Engineer: The target is nucleoid-associated protein SACE_0254.

Target sequence: MQPGGQPNMQQIMEQAQKMQQQLMTAQQELAEAEVSGSAGGGLVTAVVSGSGELKSVAIDPKAVDPDDTDTLSDLVVAAVRDANRAAQELQQEKMGPVTGALGGGQGLGGLGLPGL

Starting minibinder sequence: SQRERDERQIRRFVARLLRFFRREIGRGRLHRRGRRALRAARREPVPDVLERAADLFAESPIIYFRSLALFLRRILRAVRASE

Co-folded model of the target and the binder:
Amino acid sequence: MQPGGQPNMQQIMEQAQKMQQQLMTAQQELAEAEVSGSAGGGLVTAVVSGSGELKSVAIDPKAVDPDDTDTLSDLVVAAVRDANRAAQELQQEKMGPVTGALGGGQGLGGLGLPGL
Amino acid sequence: SQRERDERQIRRFVARLLRFFRREIGRGRLHRRGRRALRAARREPVPDVLERAADLFAESPIIYFRSLALFLRRILRAVRASE
Repeated sequence: MQPGGQPNMQQIMEQAQKMQQQLMTAQQELAEAEVSGSAGGGLVTAVVSGSGELKSVAIDPKAVDPDDTDTLSDLVVAAVRDANRAAQELQQEKMGPVTGALGGGQGLGGLGLPGL
Repeated sequence: SQRERDERQIRRFVARLLRFFRREIGRGRLHRRGRRALRAARREPVPDVLERAADLFAESPIIYFRSLALFLRRILRAVRASE
């Protein structure tokens, strides 16, 4: 039995449905994953989800000076920023295969013609 | 009809992507455009819905939204060819 038709709306929407499921799965995995970042050589550690939601902050007592809360605040910001960088890397890792299969590669309408 | 079923599927798909986009962008001009695009997805003709979402995603600094923009434009071409 020979496949004979060109891709049609049904085939495109089947691809869209599959991609939607893959995105939902990746998003759930990101929401359940945790990554961390640190500052001050480990004095402050932040944990965020793969989606970037702050989950916790751990502060070494050595970082606490009641007469200098600005330094602690800066360390917290730096740790959270580092954690968010890690989360972005995880997002690229989880999302790259999904979107690469869609249109960043050769098979779905990038630069090439069908049949490459 | 088949066209009506296809259009409902396209609207749901685009709306899902727009909600995902707004969540990932978080705030700012692109986020507000995503909200407006979601509102428009219920009322505007499907080709306009697709074009608006594709244009929005293409402006994103996030690479996987740029890939989604290309896919939305492929759907748009298929919709126009079925006229």

Analyst: Every structure and outcome here is a computed prediction, with no experimental confirmation.

Engineer: Does the binder mutation Gln2Glu help or harm binding?

Analyst: Neither, really, in the prediction. Position 2 lies in the binder's first helix, and neither glutamine nor glutamate keeps a contact with the target there. The added negative charge seems too remote to matter, so the starting design remains the incumbent.

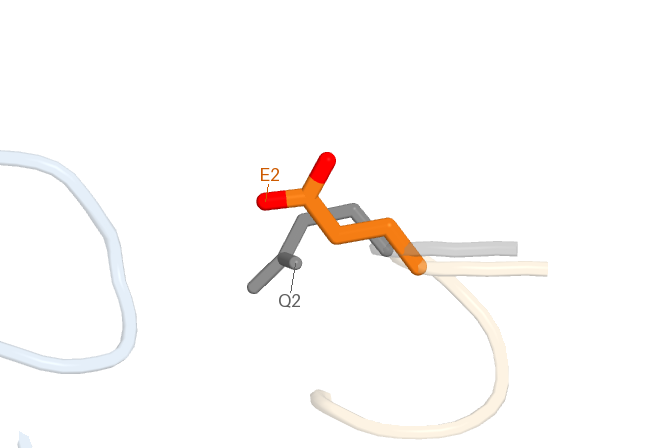
Gln2Glu is shown with the old side chain gray and the new one orange; target residues, blue in close-ups, are too distant to appear here. In every panel, a dashed line is a polar contact in that particular model; a bond that most other predictions lack is treated as absent in the text.

Engineer: What do Phe13Arg and Arg23Met together do to the interaction?

Analyst: They are predicted to loosen it. In the incumbent's first helix, Phe13 rests against the target's Ala16 and Gln20, while Arg23 has no lasting contact. The variant cannot be placed reliably on the target, so its contacts are unknown. Replacing an interface ring with a charged chain is the likelier cause, though the mutations are not separated. Neither is kept.

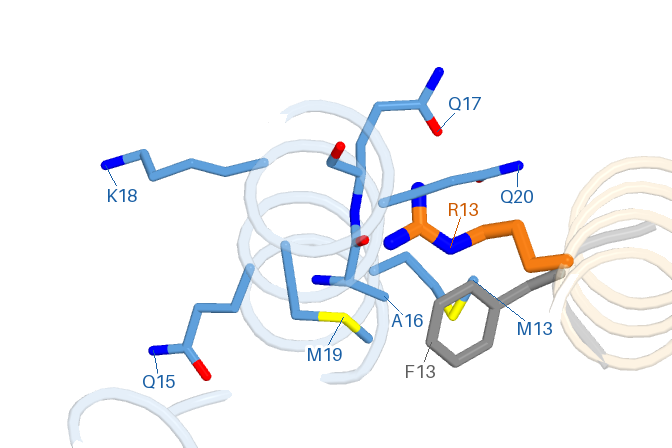
Phe13Arg is overlaid on the earlier pose, near the target's Met13, Ala16, Gln17 and Gln20.

Engineer: How would Arg23Gln with Ser67Tyr change engagement with the target?

Analyst: Modelled engagement is about unchanged. Binder position 23 still has no steady partner. In the binder's fourth helix, Ser67 only grazes the target's Thr99, whereas tyrosine lies against both Thr99 and Met95. The larger side chain covers more of the target without evident benefit, and the incumbent stays.

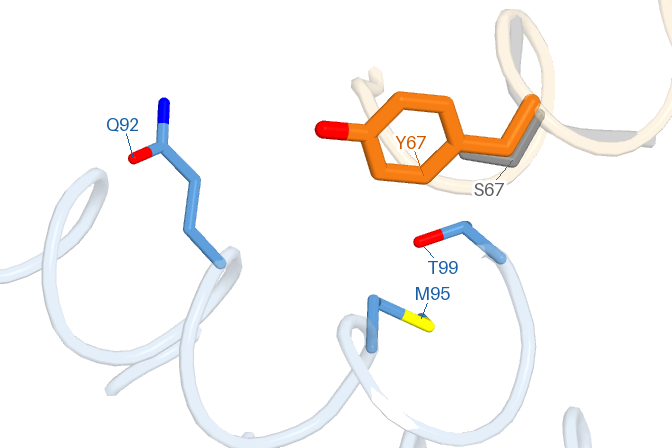
Ser67Tyr is shown with the target's Gln92, Met95 and Thr99.

Engineer: Does Phe20Gln raise, lower or preserve binding?

Analyst: It raises predicted binding. The binder's Phe20, in the first helix, has no stable contact, while glutamine there brushes the target's Gln20 and Met24. The binder's Phe71 also trades target Ala16 for Leu23. A flexible amide may suit this partly polar edge better than a hydrophobic ring, although such light contacts explain little. This design becomes the incumbent.

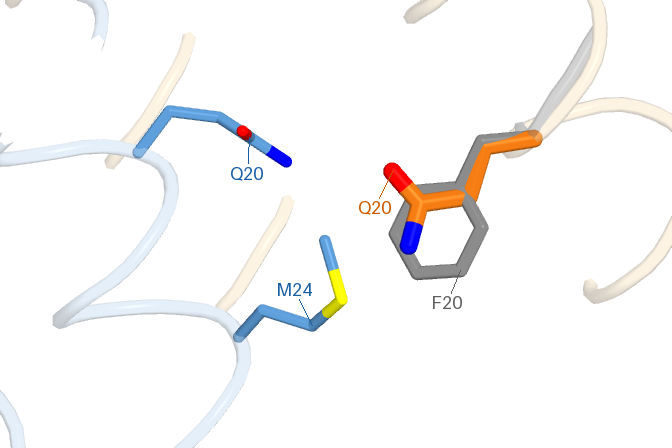
The binder's Phe20Gln appears beside the target's Gln20 and Met24.

Engineer: Does the Leu68Pro variant lose affinity?

Analyst: Yes, predicted affinity falls sharply. Leu68, in the binder's fourth helix, sits against target Gln20 and Leu23. Proline meets Met19 and Leu23 instead, and the pose shifts. Binder Tyr64 loses its hydrogen bond to target Gln20 and its packing on Met24, and binder Phe13 leaves target Gln17. New contacts, including a hydrogen bond from binder Glu24 to target Gln27, do not compensate. Proline lacks the backbone hydrogen a helix relies on, so it probably distorts this one. Leucine stays.

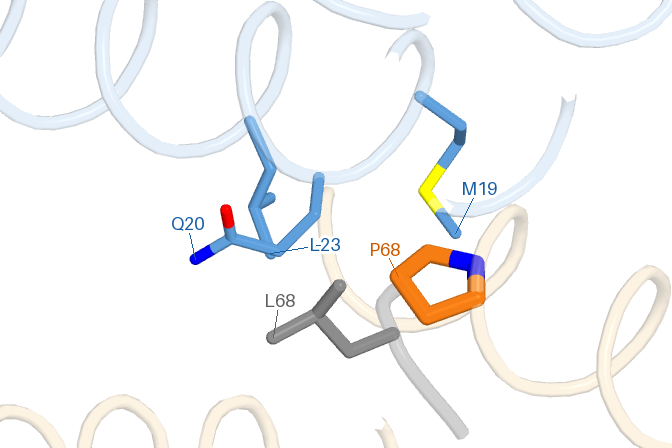
Leu68Pro is shown with the target's Met19, Gln20 and Leu23.

Engineer: With Ile63Val and Arg77Gln, is binding tighter or looser than the incumbent's?

Analyst: Neither; it is expected to bind about as well. Both positions are in the binder's fourth helix. Valine, branched like isoleucine but shorter, keeps the packing against target Gln91 and Met95. Glutamine gives up arginine's faint touch on target Leu116, and binder Tyr64 gains a backbone hydrogen bond with target Gln27. These look like minor adjustments, and neither mutation is carried forward.

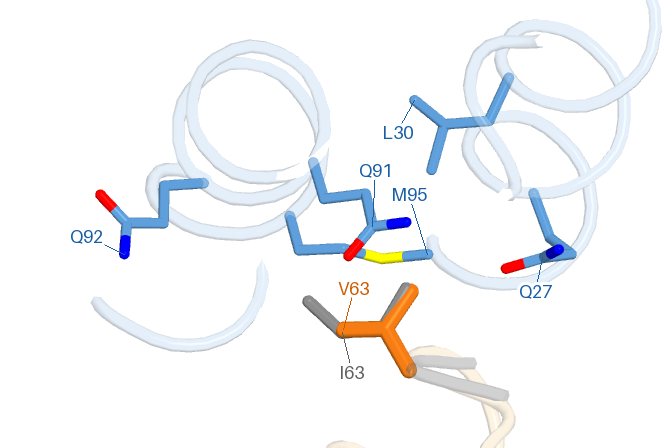
Ile63Val is shown among the target's Gln27, Leu30, Gln91, Gln92 and Met95.

Engineer: Tell me whether Arg16Glu helps or harms binding.

Analyst: Neither, by the prediction. Arg16, in the binder's first helix, forms a hydrogen bond to target Gln20, while glutamate makes no persistent contact. That bond appears dispensable, perhaps because water can readily replace it. The incumbent is unchanged.

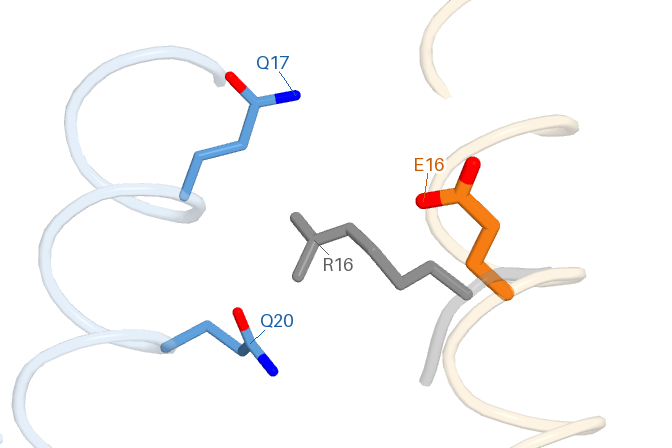
Arg16Glu appears with the target's Gln17 and Gln20.

Engineer: Say what Tyr64Ile does to the interaction.

Analyst: It greatly loosens the modelled interaction. From the binder's fourth helix, Tyr64 hydrogen-bonds to target Gln20 and lies across Leu23, Met24 and Gln27. Isoleucine reaches target Leu23, Gln27 and Met95 but loses the bond and Met24. Nearby packing suffers too: binder Ile63 leaves target Gln91, and binder Ser67 and Phe71 leave target Leu23. Tyrosine's flat ring and polar tip seem to match this mixed surface of hydrophobic and amide side chains. It is retained.

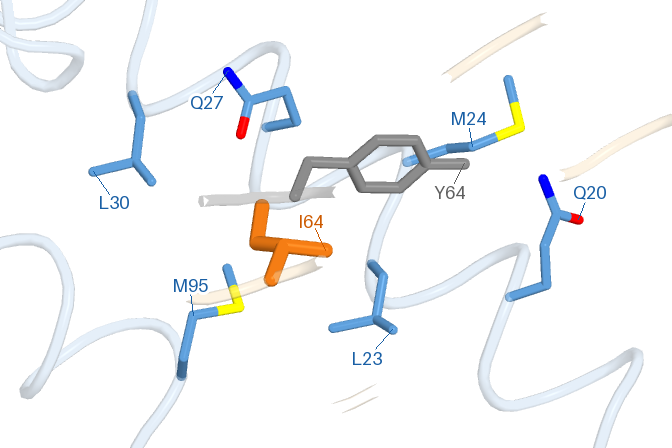
Tyr64Ile is shown with the target's Gln20, Leu23, Met24, Gln27 and Met95.

Engineer: How would Ile63Phe change engagement?

Analyst: It weakens predicted engagement. The binder's Ile63 touches target Gln91 and Met95, while phenylalanine keeps only Met95. Since valine is tolerated, this spot may favor a compact, branched side chain over a bulky ring. The incumbent stands.

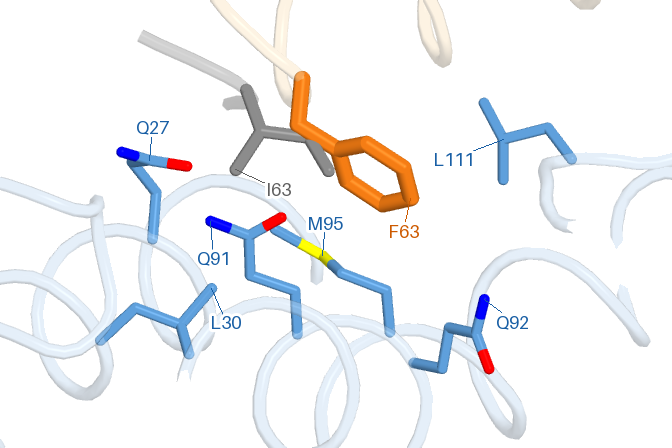
Ile63Phe is shown near the target's Leu30, Gln91, Met95 and Leu111.

Engineer: Indicate whether Phe71Ile with Arg74Ala raises, lowers or preserves binding.

Analyst: The pair raises computed binding by a large margin. In the binder's fourth helix, Phe71 contacts target Met19, Leu23 and Leu102, whereas isoleucine settles against Ala16 and Met19. Binder Arg74 lies against target Leu102 and Leu116, whereas alanine meets Leu111 in a target loop. Binder Ile75 also gains target Ala16. Smaller nonpolar side chains may let the helix seat better on this hydrophobic patch, but neither mutation can take the credit alone. Both enter the new incumbent.

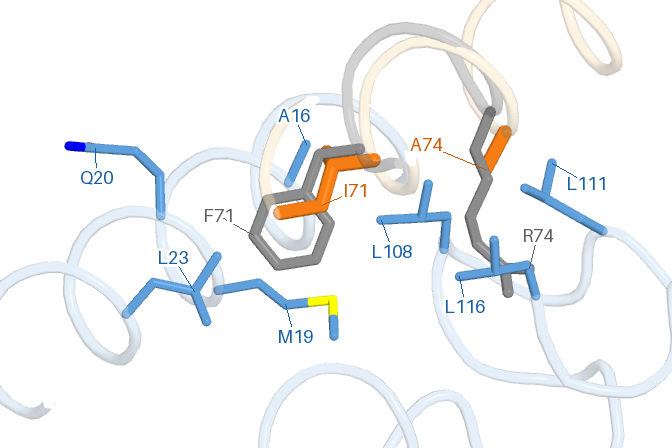
Phe71Ile and Arg74Ala appear with the target's Ala16, Met19, Leu23, Leu111 and Leu116.

Engineer: Does the design with Ile75Met and Arg77His lose affinity?

Analyst: No, predicted affinity is preserved. Methionine at binder position 75 keeps isoleucine's contacts with target Met13 and Ala16 and adds Leu108. Histidine at 77 exchanges target Leu113 for Leu111 and Pro114. Binder Leu70 and Ala74 also pick up target Leu113 and Leu102, respectively. One hydrophobic chain apparently substitutes for another at 75, and the extra contacts bring no clear gain. Neither mutation is adopted.

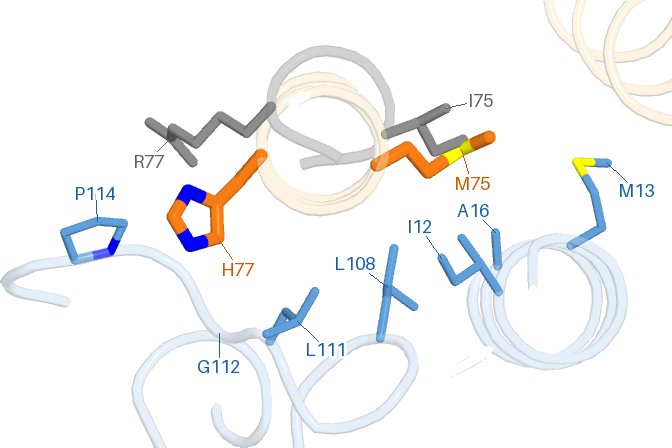
Ile75Met and Arg77His are shown with the target's Met13, Ala16, Leu108, Leu111 and Pro114.

Engineer: Do Ile71Phe and Arg77Met make it bind more tightly or more loosely?

Analyst: Far more loosely, as modelled. The restored ring at binder position 71 keeps target Met19 and regains Leu23 and Leu102, but loses Ala16. Methionine at binder position 77 touches target Pro114 instead of Leu113. Because other replacements at 77 are tolerated, the ring is the likelier cause, although it is not changed alone. The incumbent holds.

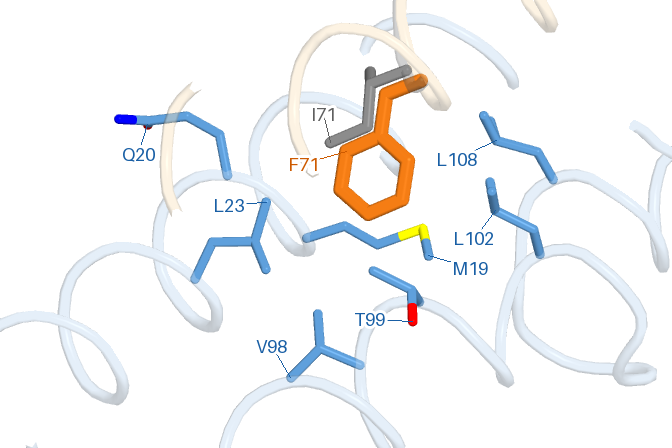
Ile71Phe is shown among the target's Met19, Leu23, Thr99 and Leu102.

Engineer: Do Ile10Arg and Ala74Val help or harm binding?

Analyst: They harm predicted binding severely. Ile10, in the binder's first helix, nestles against target Met9 and Met13, and binder Ala74 against target Leu111. No dependable pose emerges for the variant. A charge between methionines could be costly, as could extra bulk at 74, but the effects cannot be separated. Both mutations are dropped.

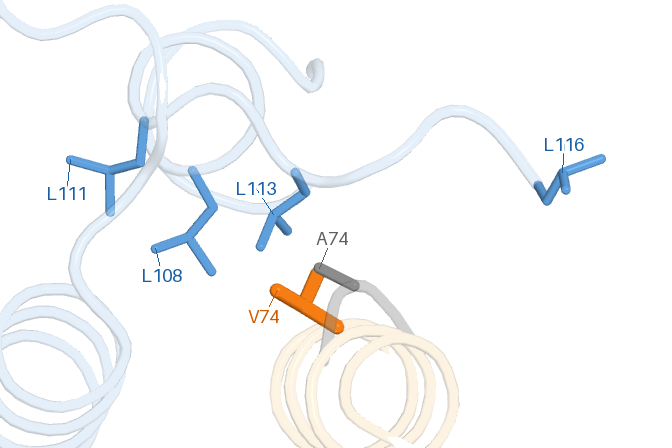
Ala74Val appears with the target's Leu108, Leu111, Leu113 and Leu116.

Engineer: What does Arg77Leu do to the interaction?

Analyst: Nothing notable; the computed interaction holds. The binder's Arg77 leans on target Leu113, while leucine only skims Leu111. This loop contact seems to matter little, which further points to Phe71 as the liability when paired with Arg77Met. Arginine stays.

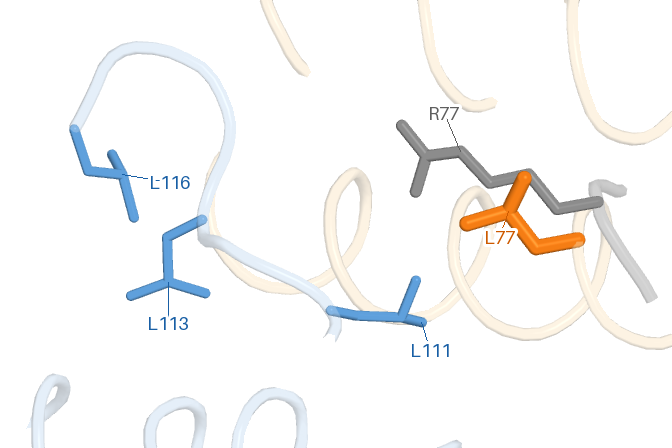
Arg77Leu is shown beside the target's Leu111, Leu113 and Leu116.

Engineer: How would Tyr64Ile combined with Ala74Val change engagement?

Analyst: It greatly weakens predicted engagement. Isoleucine at binder position 64 contacts target Met24, Gln27 and Met95, but loses Leu23 and the hydrogen bond to Gln20. Valine at binder position 74 meets target Leu108 instead of Leu111. Tyr64Ile alone is very damaging in the earlier incumbent and could account for this, so valine's own effect remains uncertain. Neither is kept.

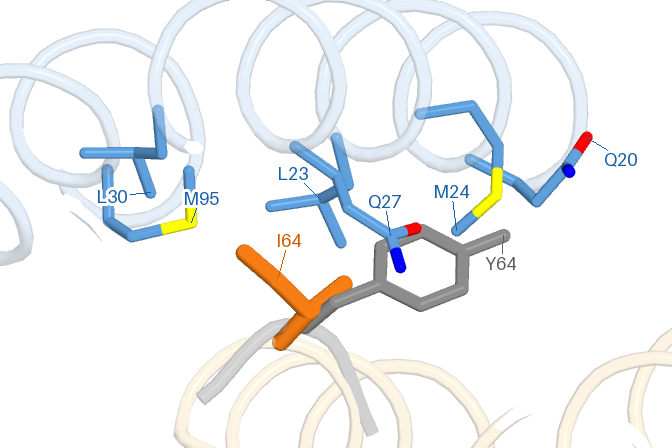
Tyr64Ile appears among the target's Gln20, Leu23, Met24, Gln27 and Met95.

Engineer: Do Phe13Ser and Ile63Asn raise, lower or preserve binding?

Analyst: They lower expected binding steeply. The binder's Phe13 spans target Met13, Ala16, Gln17 and Gln20, while serine scarcely reaches Met13 and Gln17. Asparagine at binder position 63 retains target Gln91 and Met95, though it sets a polar group against methionine. Losing the ring's broad coverage is the more visible change, but either mutation may contribute. The incumbent remains.

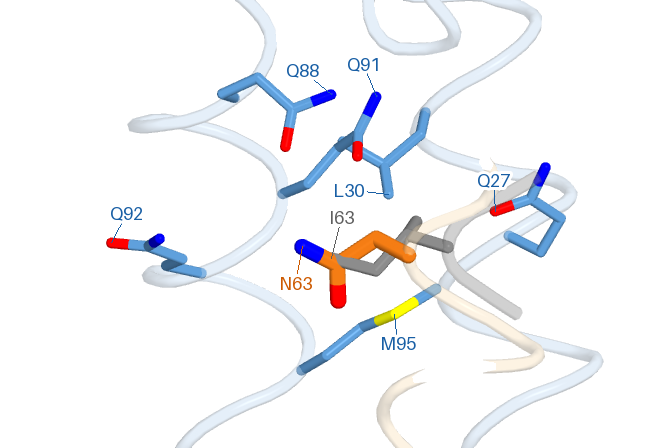
Ile63Asn is shown with the target's Gln27, Leu30, Gln91 and Met95.

Engineer: Does the Tyr64Trp variant bind more tightly or more loosely than the incumbent?

Analyst: Much more loosely, according to the prediction. Tryptophan keeps tyrosine's packing on target Leu23, Met24 and Gln27 and adds Met95, while binder Ile63 gains target Gln92. Yet the hydrogen bond to target Gln20 disappears, as it does with isoleucine. This suggests that an aromatic ring is not enough, and that tyrosine's hydroxyl or exact shape matters. Tyrosine stays.

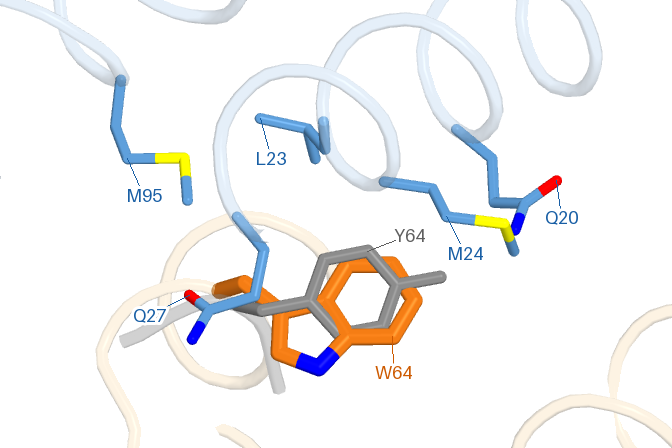
Tyr64Trp is shown with the target's Gln20, Leu23, Met24, Gln27 and Met95.

Engineer: Which design ranks best overall?

Analyst: The one carrying Phe20Gln, Phe71Ile and Arg74Ala, which is predicted to bind far better than the start and has a confidently modelled interface.

Its sequence: SQRERDERQIRRFVARLLRQFRREIGRGRLHRRGRRALRAARREPVPDVLERAADLFAESPIIYFRSLALILRAILRAVRASE

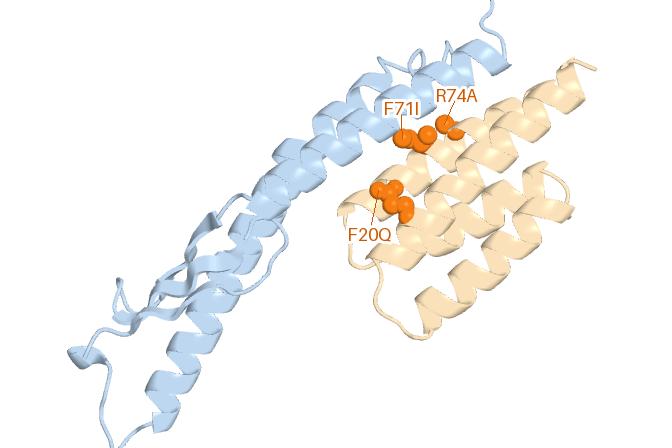
The whole complex shows the target in pale blue and the binder in pale orange, with Phe20Gln, Phe71Ile and Arg74Ala as orange spheres.

Engineer: What does this target want from a binder?

Analyst: The predictions favor a mostly hydrophobic face, formed by the binder's first and fourth helices, laid along the target's helical stretch from Met9 to Gln27. The clearest preference is for binder Tyr64, bonded to target Gln20, with binder Leu68 against target Leu23. Paired mutations also suggest keeping binder Phe13 over target Ala16, and binder Ile10 against target Met9 and Met13.

Elsewhere on the binder, they favor a compact branched residue at 63, isoleucine at 71 together with alanine at 74, and glutamine over phenylalanine at 20. Positions 2, 16, 23, 67, 75 and 77 each tolerate some change. They disfavor proline at 68, isoleucine or tryptophan at 64, phenylalanine at 63 and probably 71, and, less certainly, arginine at 10 or 13 and serine at 13. Side chains that fit appear to serve predicted binding better than those that simply touch more of the target.